Side-chain preferences of a minibinder against a DUF4287 domain-containing protein

The starting design is a helical minibinder of 81 residues that lays its first two helices against a DUF4287 domain-containing protein from Actinomycetes.

Target sequence: MPVTHSPEVHAKLIERIPAVTGRGLHEWFDALDQGPGLLRCSDRAYWLADEYGLPPWYAQALVTEYDRRRRNRSIPAPRRADERSPESA

Starting binder sequence: MPKAVKDAMRYMERVYLALVNDPDASVRDLKWFAETTENVSEFVRDEGTSTAENRRQARLLRARLRRFRRVILRIVRRKLA

This is the structural model for those sequences.
């Protein structure tokens, strides 16, 4: 199965998902949360493509981003102190 | 040409060569790749529009993707025959 994409390709694919698929990222993350607990990234991407008709290239990017965000929730506080928080929206 | 377009094409070329050189490649993987060529072709078109030179290069890259797709679909047909 395909290797991972460069960060530049990945970022552009994630930005395009709502327009290409008609669903926002959180709707897709919900589908992954409720889906089978498959260990392989490729198997989860195939499942999305099969169950929802998601284009293959975007399915792979979506699973990768899902895993990345779950890993980020587990990351300790940043090493460098930030004296001032960025503005929150 | 944007780096993302170059990176996507390099990815597609590597996967293409791996699939055509693997006699045991599954029909599922071959069909997955064929659909992916169409997704990448649209991406190349959309990202390669900034100059006339980029648009010309994009047309050549999209023609290459169409050729990849045709070869892969011939392999699929042989496996299903």
């Amino acid at each position: 199965m395909p290797v991972t994409h460069s960060p530049e390709v990945h970022a552009k694919l994630i930005e395009r998902i709502p327009a290409v698929t008609g669903r926002g990222l959180h709707e897709w993350f919900d589908a992954l949360d409720q889906g089978p607990g498959l260990l392989r990234c490729s198997d989860r991407a195939y499942w999305l493509a099969d169950e929802y008709g998601l284009p293959p290239w975007y399915a792979q990017a979506l699973v990768t981003e899902y895993d990345r965000r779950r890993r980020n929730r587990s990351i300790p506080a940043p090493r460098r102190a930030d004296e001032r928080s960025p503005e929150s929206a | 040409m944007p780096k993302a377009v170059k990176d996507a094409m390099r990815y597609m070329e590597r996967v293409y060569l791996a699939l055509v050189n693997d006699p045991d490649a599954s029909v599922r993987d071959l069909k997955w790749f064929a659909e992916t060529t169409e997704n990448v072709s649209e991406f190349v078109r959309d990202e390669g529009t900034s100059t006339a030179e980029n648009r010309r290069q994009a047309r050549l890259l999209r023609a290459r993707l169409r050729r990849f797709r045709r070869v892969i679909l011939r392999i699929v047909r042989r496996k299903l025959a």

Binder helix 1 runs along the target's N-terminal region. Helix 2 crosses the target's Tyr46, Pro56 and Trp57 and brings acidic side chains up to its Lys12 and Arg16. All structures and outcomes here are computed predictions about the interface, not measurements. Mutations are always in the binder, and each variant is compared with its parent, the best design up to that point.

(1) E35A+T36M+A52P alters Glu35, which rests on target Pro56, Thr36, which meets target Trp57, and Ala52, which has no stable target contact. The modeled complex suggests tighter binding, and this variant becomes the parent. Ala35 still touches Pro56, Met36 spans both target rings, and binder Tyr11 gains target Thr4. Pro52 stays off the interface. Broader nonpolar coverage may explain the gain, although no single mutation is isolated.

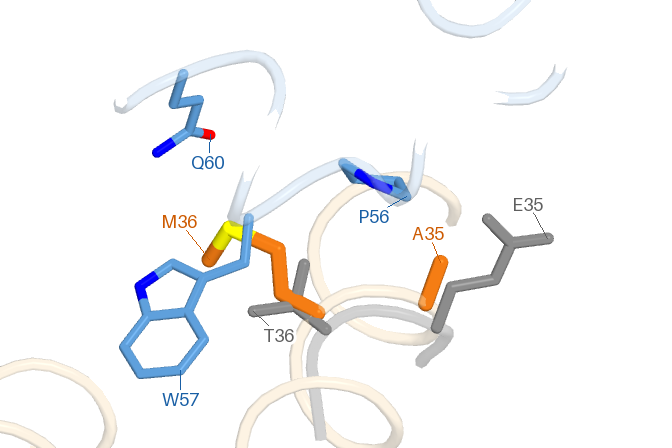
T36M and E35A near target Pro56, Trp57 and Gln60, with old side chains gray, new ones orange and target residues blue. Only one of the repeated predictions is pictured each time, with dashes for its possible hydrogen bonds; some don't hold up in repeat predictions, and the text doesn't count them.

(2) A4R+W32I+F43Y replaces Ala4, which grazes target Val9 and Lys12, and two aromatics. Trp32 lies against target Ala45, Tyr46, Ala49, Pro56, Ala59 and Gln60, and Phe43 against target Lys12, Arg16 and Trp57. The combination is predicted to disfavor complex formation strongly. No reliable pose emerges, so the loss of the broad indole ring is only a plausible cause.

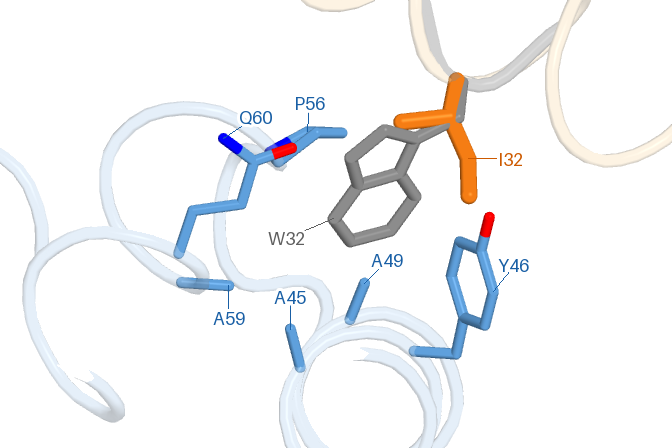
W32I, overlaid on the parent's pose, near target Tyr46, Ala49 and Pro56.

(3) D29M+W32L+D46S changes Trp32 along with Asp29, hydrogen-bonded to target Tyr46, and Asp46, salt-bridged to target Arg16. This binder is expected to stick far worse than the parent. Met29 touches target Met1, Ser46 hydrogen-bonds to Arg16, and Leu32 retains only target Tyr46 and Pro56. Leucine probably underfills the tryptophan's site, and the altered polar pairings may add to the cost.

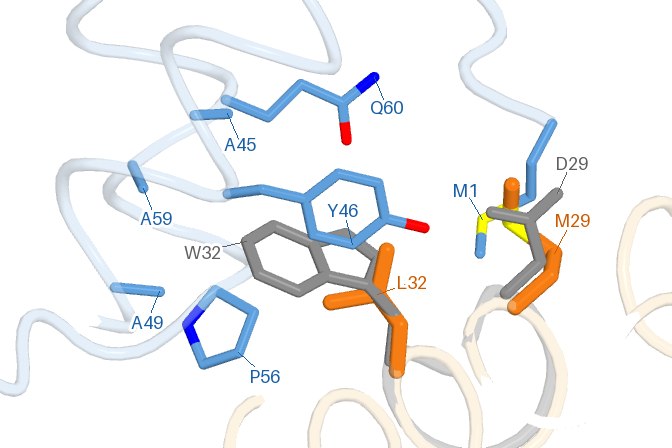
W32L and D29M with target Met1, Tyr46, Ala49 and Pro56.

(4) Y11E+M36T+N39Q affects Tyr11, which lies along target Val3, Thr4 and His5, Met36 on target Pro56 and Trp57, and Asn39, which touches Trp57 and bonds to its backbone. In the model the binder holds the target more firmly, and all three mutations are carried forward. Glu11 hydrogen-bonds to target His5 and the Ser6 backbone, while Gln39 reaches target Pro55, Trp57 and Tyr58. These gains may outweigh Thr36 losing Pro56 and binder Trp32 losing target Gln60.

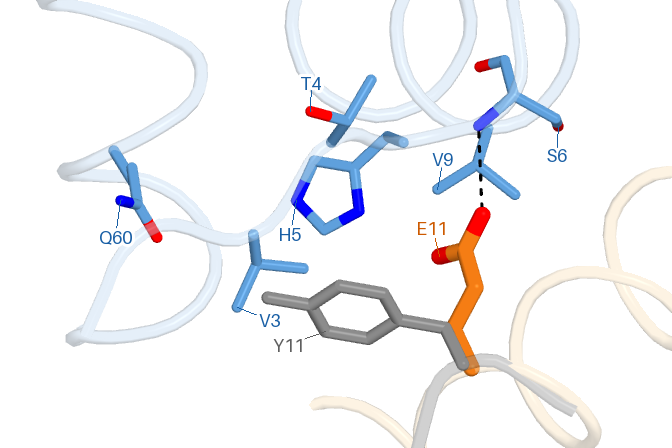
Y11E beside target Val3, Thr4, His5 and Ser6.

(5) F43E puts a carboxylate in place of the ring that rests against target Lys12, Arg16 and Trp57. The modeled complex suggests much looser binding, and the binder cannot be placed with confidence. Although glutamate complements the two basic residues in charge, the site appears to need a nonpolar surface against their aliphatic stems and the neighboring indole.

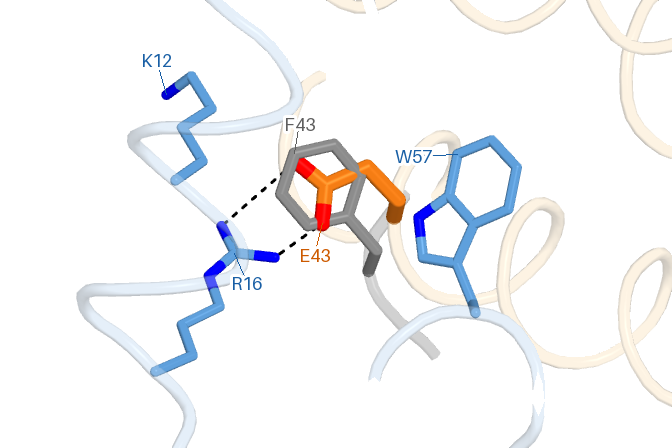
F43E beside target Lys12, Arg16 and Trp57.

(6) E11S+W32L+E47D shortens three side chains: Glu11, bonded to target His5 and Ser6, Trp32, seated by target Tyr46 and Pro56, and Glu47, paired with target Lys12 and Arg16. In the prediction, this strongly disfavors complex formation. Ser11 bonds instead to the backbone of target Thr4, Leu32 loses the target alanines, and Asp47 only brushes its partners. Insufficient reach is a likely common cause, and a new salt bridge from binder Arg28 to target Asp43 does not compensate.

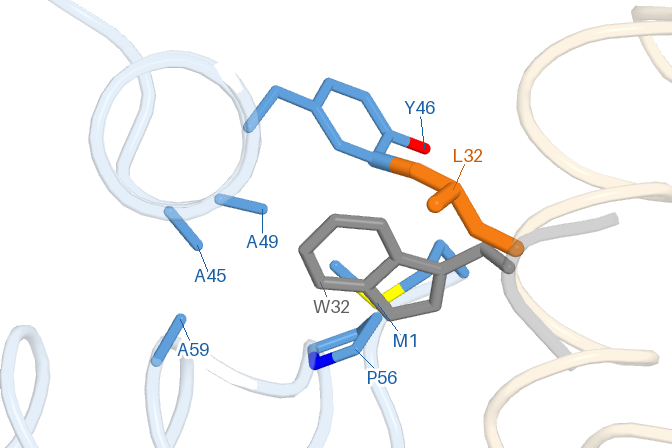
W32L among target Ala45, Tyr46, Ala49, Pro56 and Ala59.

(7) V40I adds one carbon to a side chain that abuts target Trp57. The binder is predicted to stick worse than the parent. Ile40 still meets Trp57, but binder Glu11 trades its hydrogen bonds to target His5 and Ser6 for one to the Thr4 backbone, and binder Trp32 loses target Ala59. The extra bulk seems to shift how the binder sits.

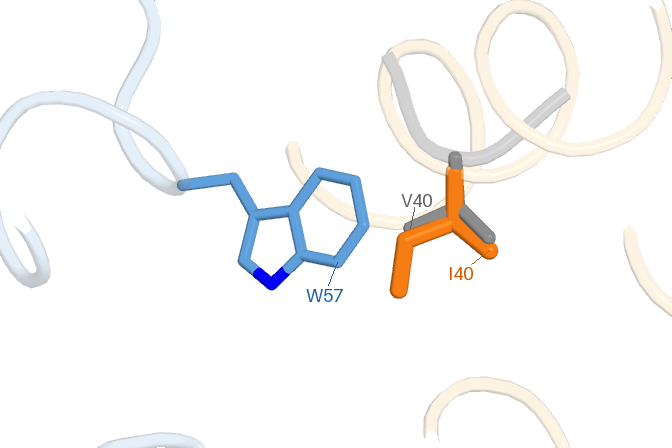
V40I beside target Trp57.

(8) D46I substitutes a branched hydrocarbon for the aspartate that pairs with target Arg16. The modeled binder holds the target less firmly. Ile46 makes only glancing contact with the arginine and the other contacts are unchanged, which points to the missing salt bridge as the cause.

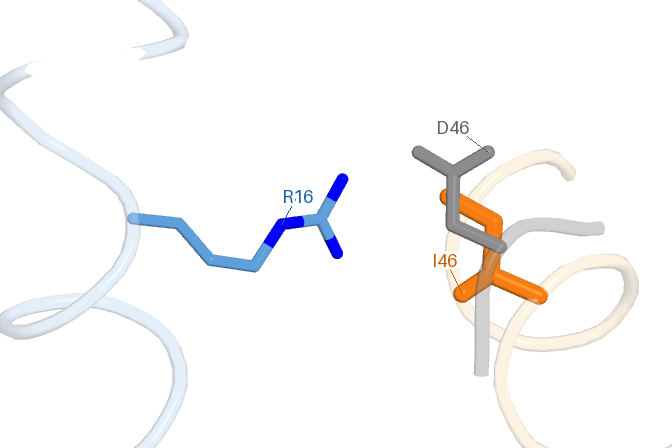
D46I beside target Arg16.

(9) R28W+W32F+F43Y places new aromatics at Arg28, which leans on target Tyr46, at Trp32, which shares that tyrosine, and at Phe43, next to target Lys12, Arg16 and Trp57. Modeling suggests far looser binding and gives no dependable pose. Aromatic character alone may not suffice at positions 32 and 43, but the bulk of Trp28 could also be responsible.

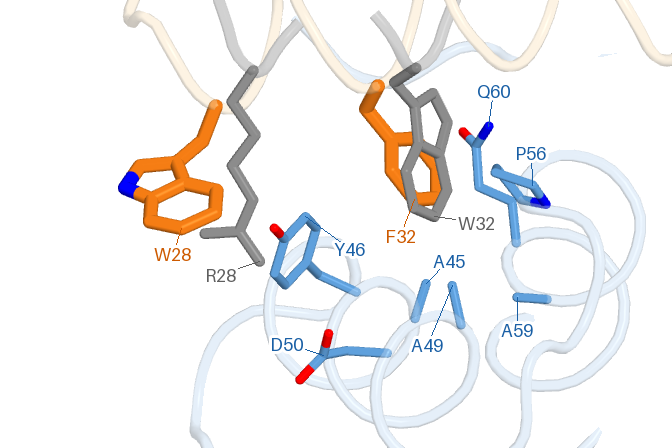
W32F and R28W near target Tyr46, Ala49, Asp50 and Pro56.

(10) R28M+T36Y+V40Y replaces Arg28, on target Tyr46, and both Thr36 and Val40, on target Trp57. Relative to the parent, complex formation is predicted to be strongly disfavored. The binder's placement is too uncertain to assign contacts. Two tyrosines one helical turn apart may crowd the space that Trp57 occupies.

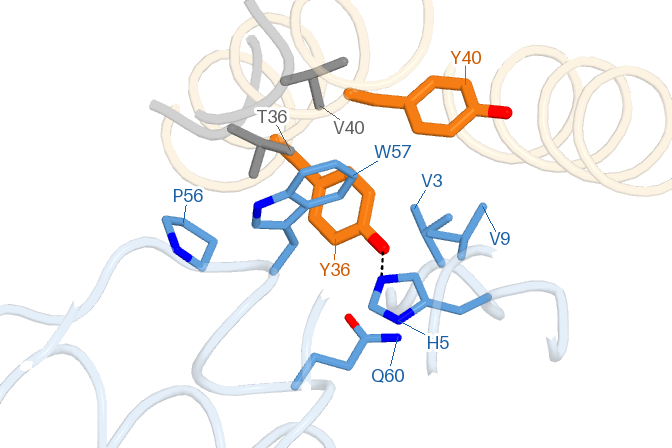
T36Y and V40Y near target His5, Val9, Pro56 and Trp57.

(11) V40M exchanges the compact valine against target Trp57 for a longer, flexible side chain. The resulting binder is expected to stick far worse than the parent. Met40 keeps the Trp57 contact and binder Ala8 gains target Val9, but binder Glu11 again loses its hydrogen bonds to target His5 and Ser6. Since branched isoleucine and unbranched methionine both cost the design, size is the likelier problem.

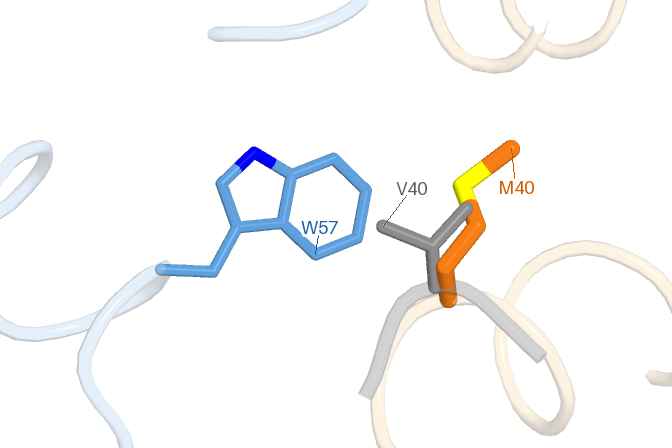
V40M beside target Trp57.

(12) D7S+W32T+V40L changes Asp7, bonded to target Ser6 and close to the like charge of Glu8, together with Trp32 in its site by target Tyr46 and Val40 on target Trp57. The computed hold on the target is much less firm. Ser7 keeps the hydrogen bond and Leu40 still touches Trp57, but Thr32 offers only a hydrogen bond to Tyr46. Binder Lys3 loses its salt bridge, and binder Glu11 switches to bonding target Thr4. Lost packing at 32 and added bulk at 40 may both contribute.

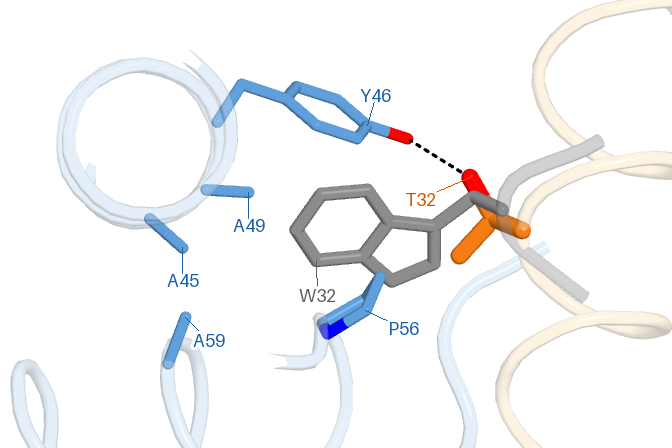
W32T among target Ala45, Tyr46, Ala49, Pro56 and Ala59.

(13) T36M returns methionine to a position where threonine touches only target Trp57. The modeled complex suggests tighter binding, and the variant becomes the parent. Met36 contacts target Val3, Pro56 and Trp57, apparently joining the target's N-terminal segment and the two rings in one nonpolar cluster. This isolates a benefit of methionine and suggests that variant 4 improved in spite of M36T.

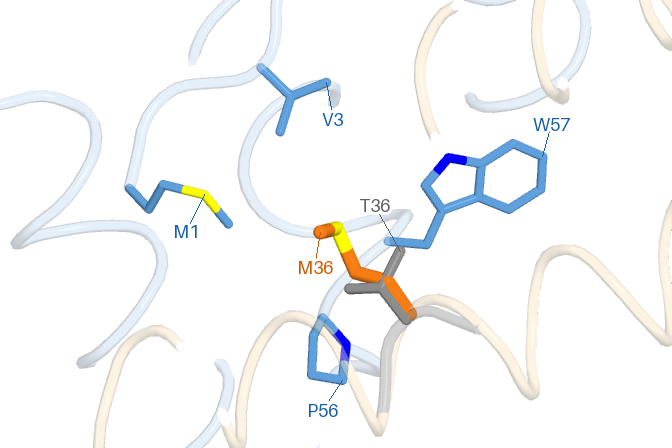
T36M with target Met1, Val3, Pro56 and Trp57.

(14) E38I+R64E+R67S alters Glu38 in helix 2 and Arg64 and Arg67 in helix 3, none of which consistently touches the target. Predicted complex formation is essentially unaffected, and the parent is retained. The new side chains also stay clear of the interface, which probably explains why such marked changes in charge are tolerated.

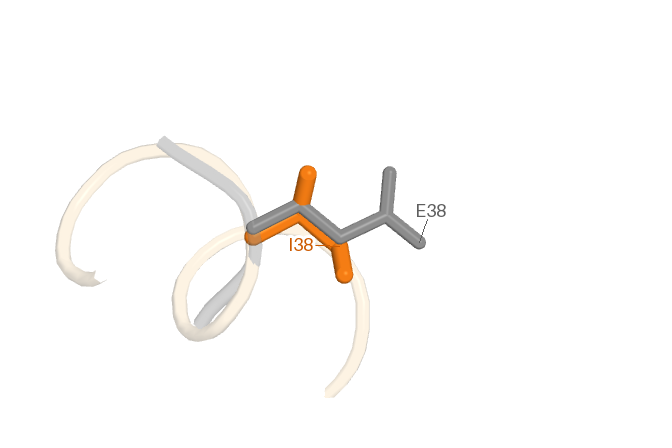
E38I, with no target residue near enough to be shown.

(15) D7L+L19F+F43I replaces Asp7, bonded to target Ser6, Leu19, against target Met1, and Phe43, against target Lys12, Arg16 and Trp57. This binder is predicted to stick far worse than the parent, with no trustworthy pose to explain why. The result fits a need for phenylalanine at 43, although either helix 1 mutation could share the blame.

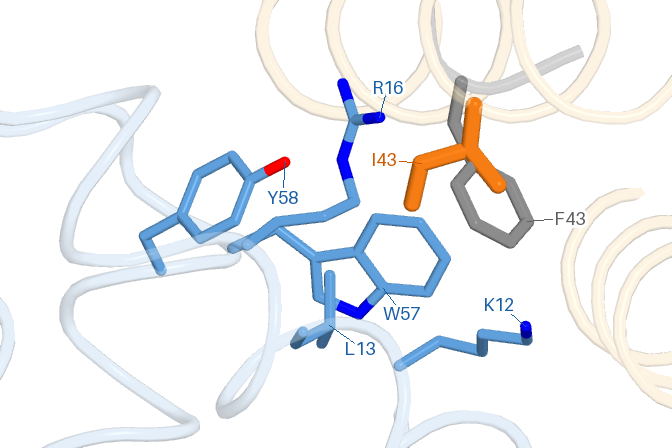
F43I near target Lys12, Leu13, Arg16 and Trp57.

(16) D7R+A8W+Q39V acts on Asp7 at target Ser6, Ala8 at target Trp57, and Gln39, which spans target Pro55, Trp57 and Tyr58 and bonds to the Trp57 backbone. The binder is expected to hold the target far less firmly, and its position is unresolved. Tryptophan may not fit where alanine sat, and valine has neither the reach nor the amide of glutamine, but these effects cannot be separated.

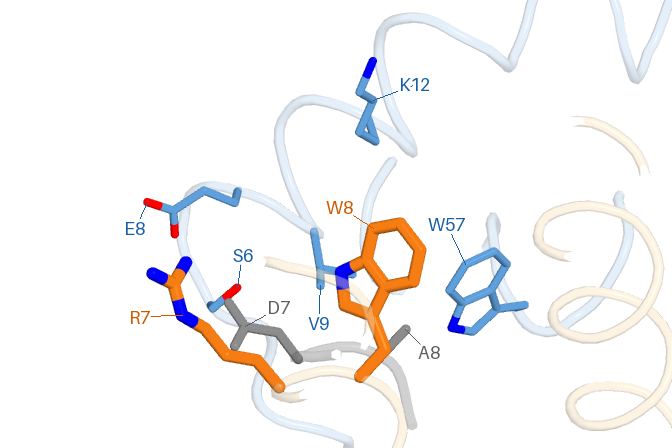
A8W and D7R, overlaid on the parent's pose, near target Ser6, Glu8, Val9 and Trp57.

(17) A4L enlarges the helix 1 alanine that touches target Glu8. The modeled complex suggests looser binding. Leu4 reaches target Val9 and Lys12 as well, but binder Lys3 no longer packs against Glu8, and binder Asp7 lets go of target Ser6. The larger side chain may prop the helix away, gaining contacts at its neighbors' expense.

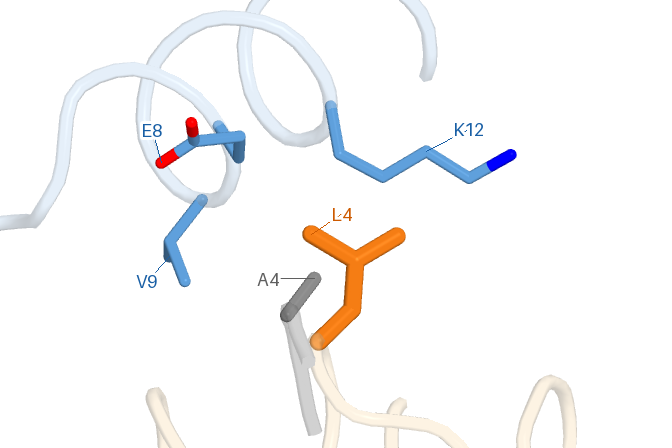
A4L beside target Glu8, Val9 and Lys12.

The best design overall is variant 13. It carries Y11E+E35A+T36M+N39Q+A52P relative to the starting design and is predicted to bind far better.

Final binder sequence: MPKAVKDAMREMERVYLALVNDPDASVRDLKWFAAMTEQVSEFVRDEGTSTPENRRQARLLRARLRRFRRVILRIVRRKLA

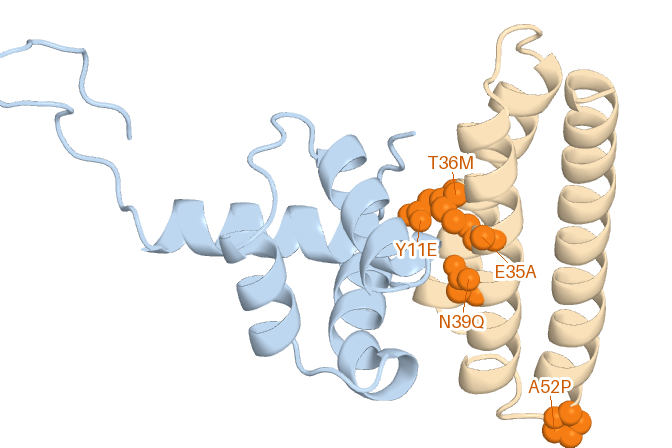
The final complex, with the target pale blue, the binder pale orange and side chains that differ from the start as orange spheres.

The predictions favor a binder whose helix 2 fits closely around target Pro56 and Trp57. Position 36 benefits from a long, flexible, nonpolar methionine, whereas position 40 prefers compact valine to larger side chains. Two binder aromatics flank this center: Trp32 fills the surface lined by target Tyr46, Pro56 and nearby alanines, and Phe43 covers target Lys12, Arg16 and Trp57. Every variant lacking either fares far worse, although only Phe43 is ever replaced alone.

Around this core, the models favor acidic binder residues at 46 and 47 opposite target Arg16 and Lys12, with the clearest evidence for Asp46. Binder Glu11, bonding to target His5 and Ser6, and binder Gln39, reaching target Pro55 and Tyr58, accompany improvement without being individually established, as do Ala35 and Pro52. The predictions argue against added bulk at binder positions 4 and 40, and possibly 8, a smaller side chain at 32, a carboxylate at 43, and loss of the salt bridge at 46. An added contact appears worthwhile only when the rest of the interface stays seated.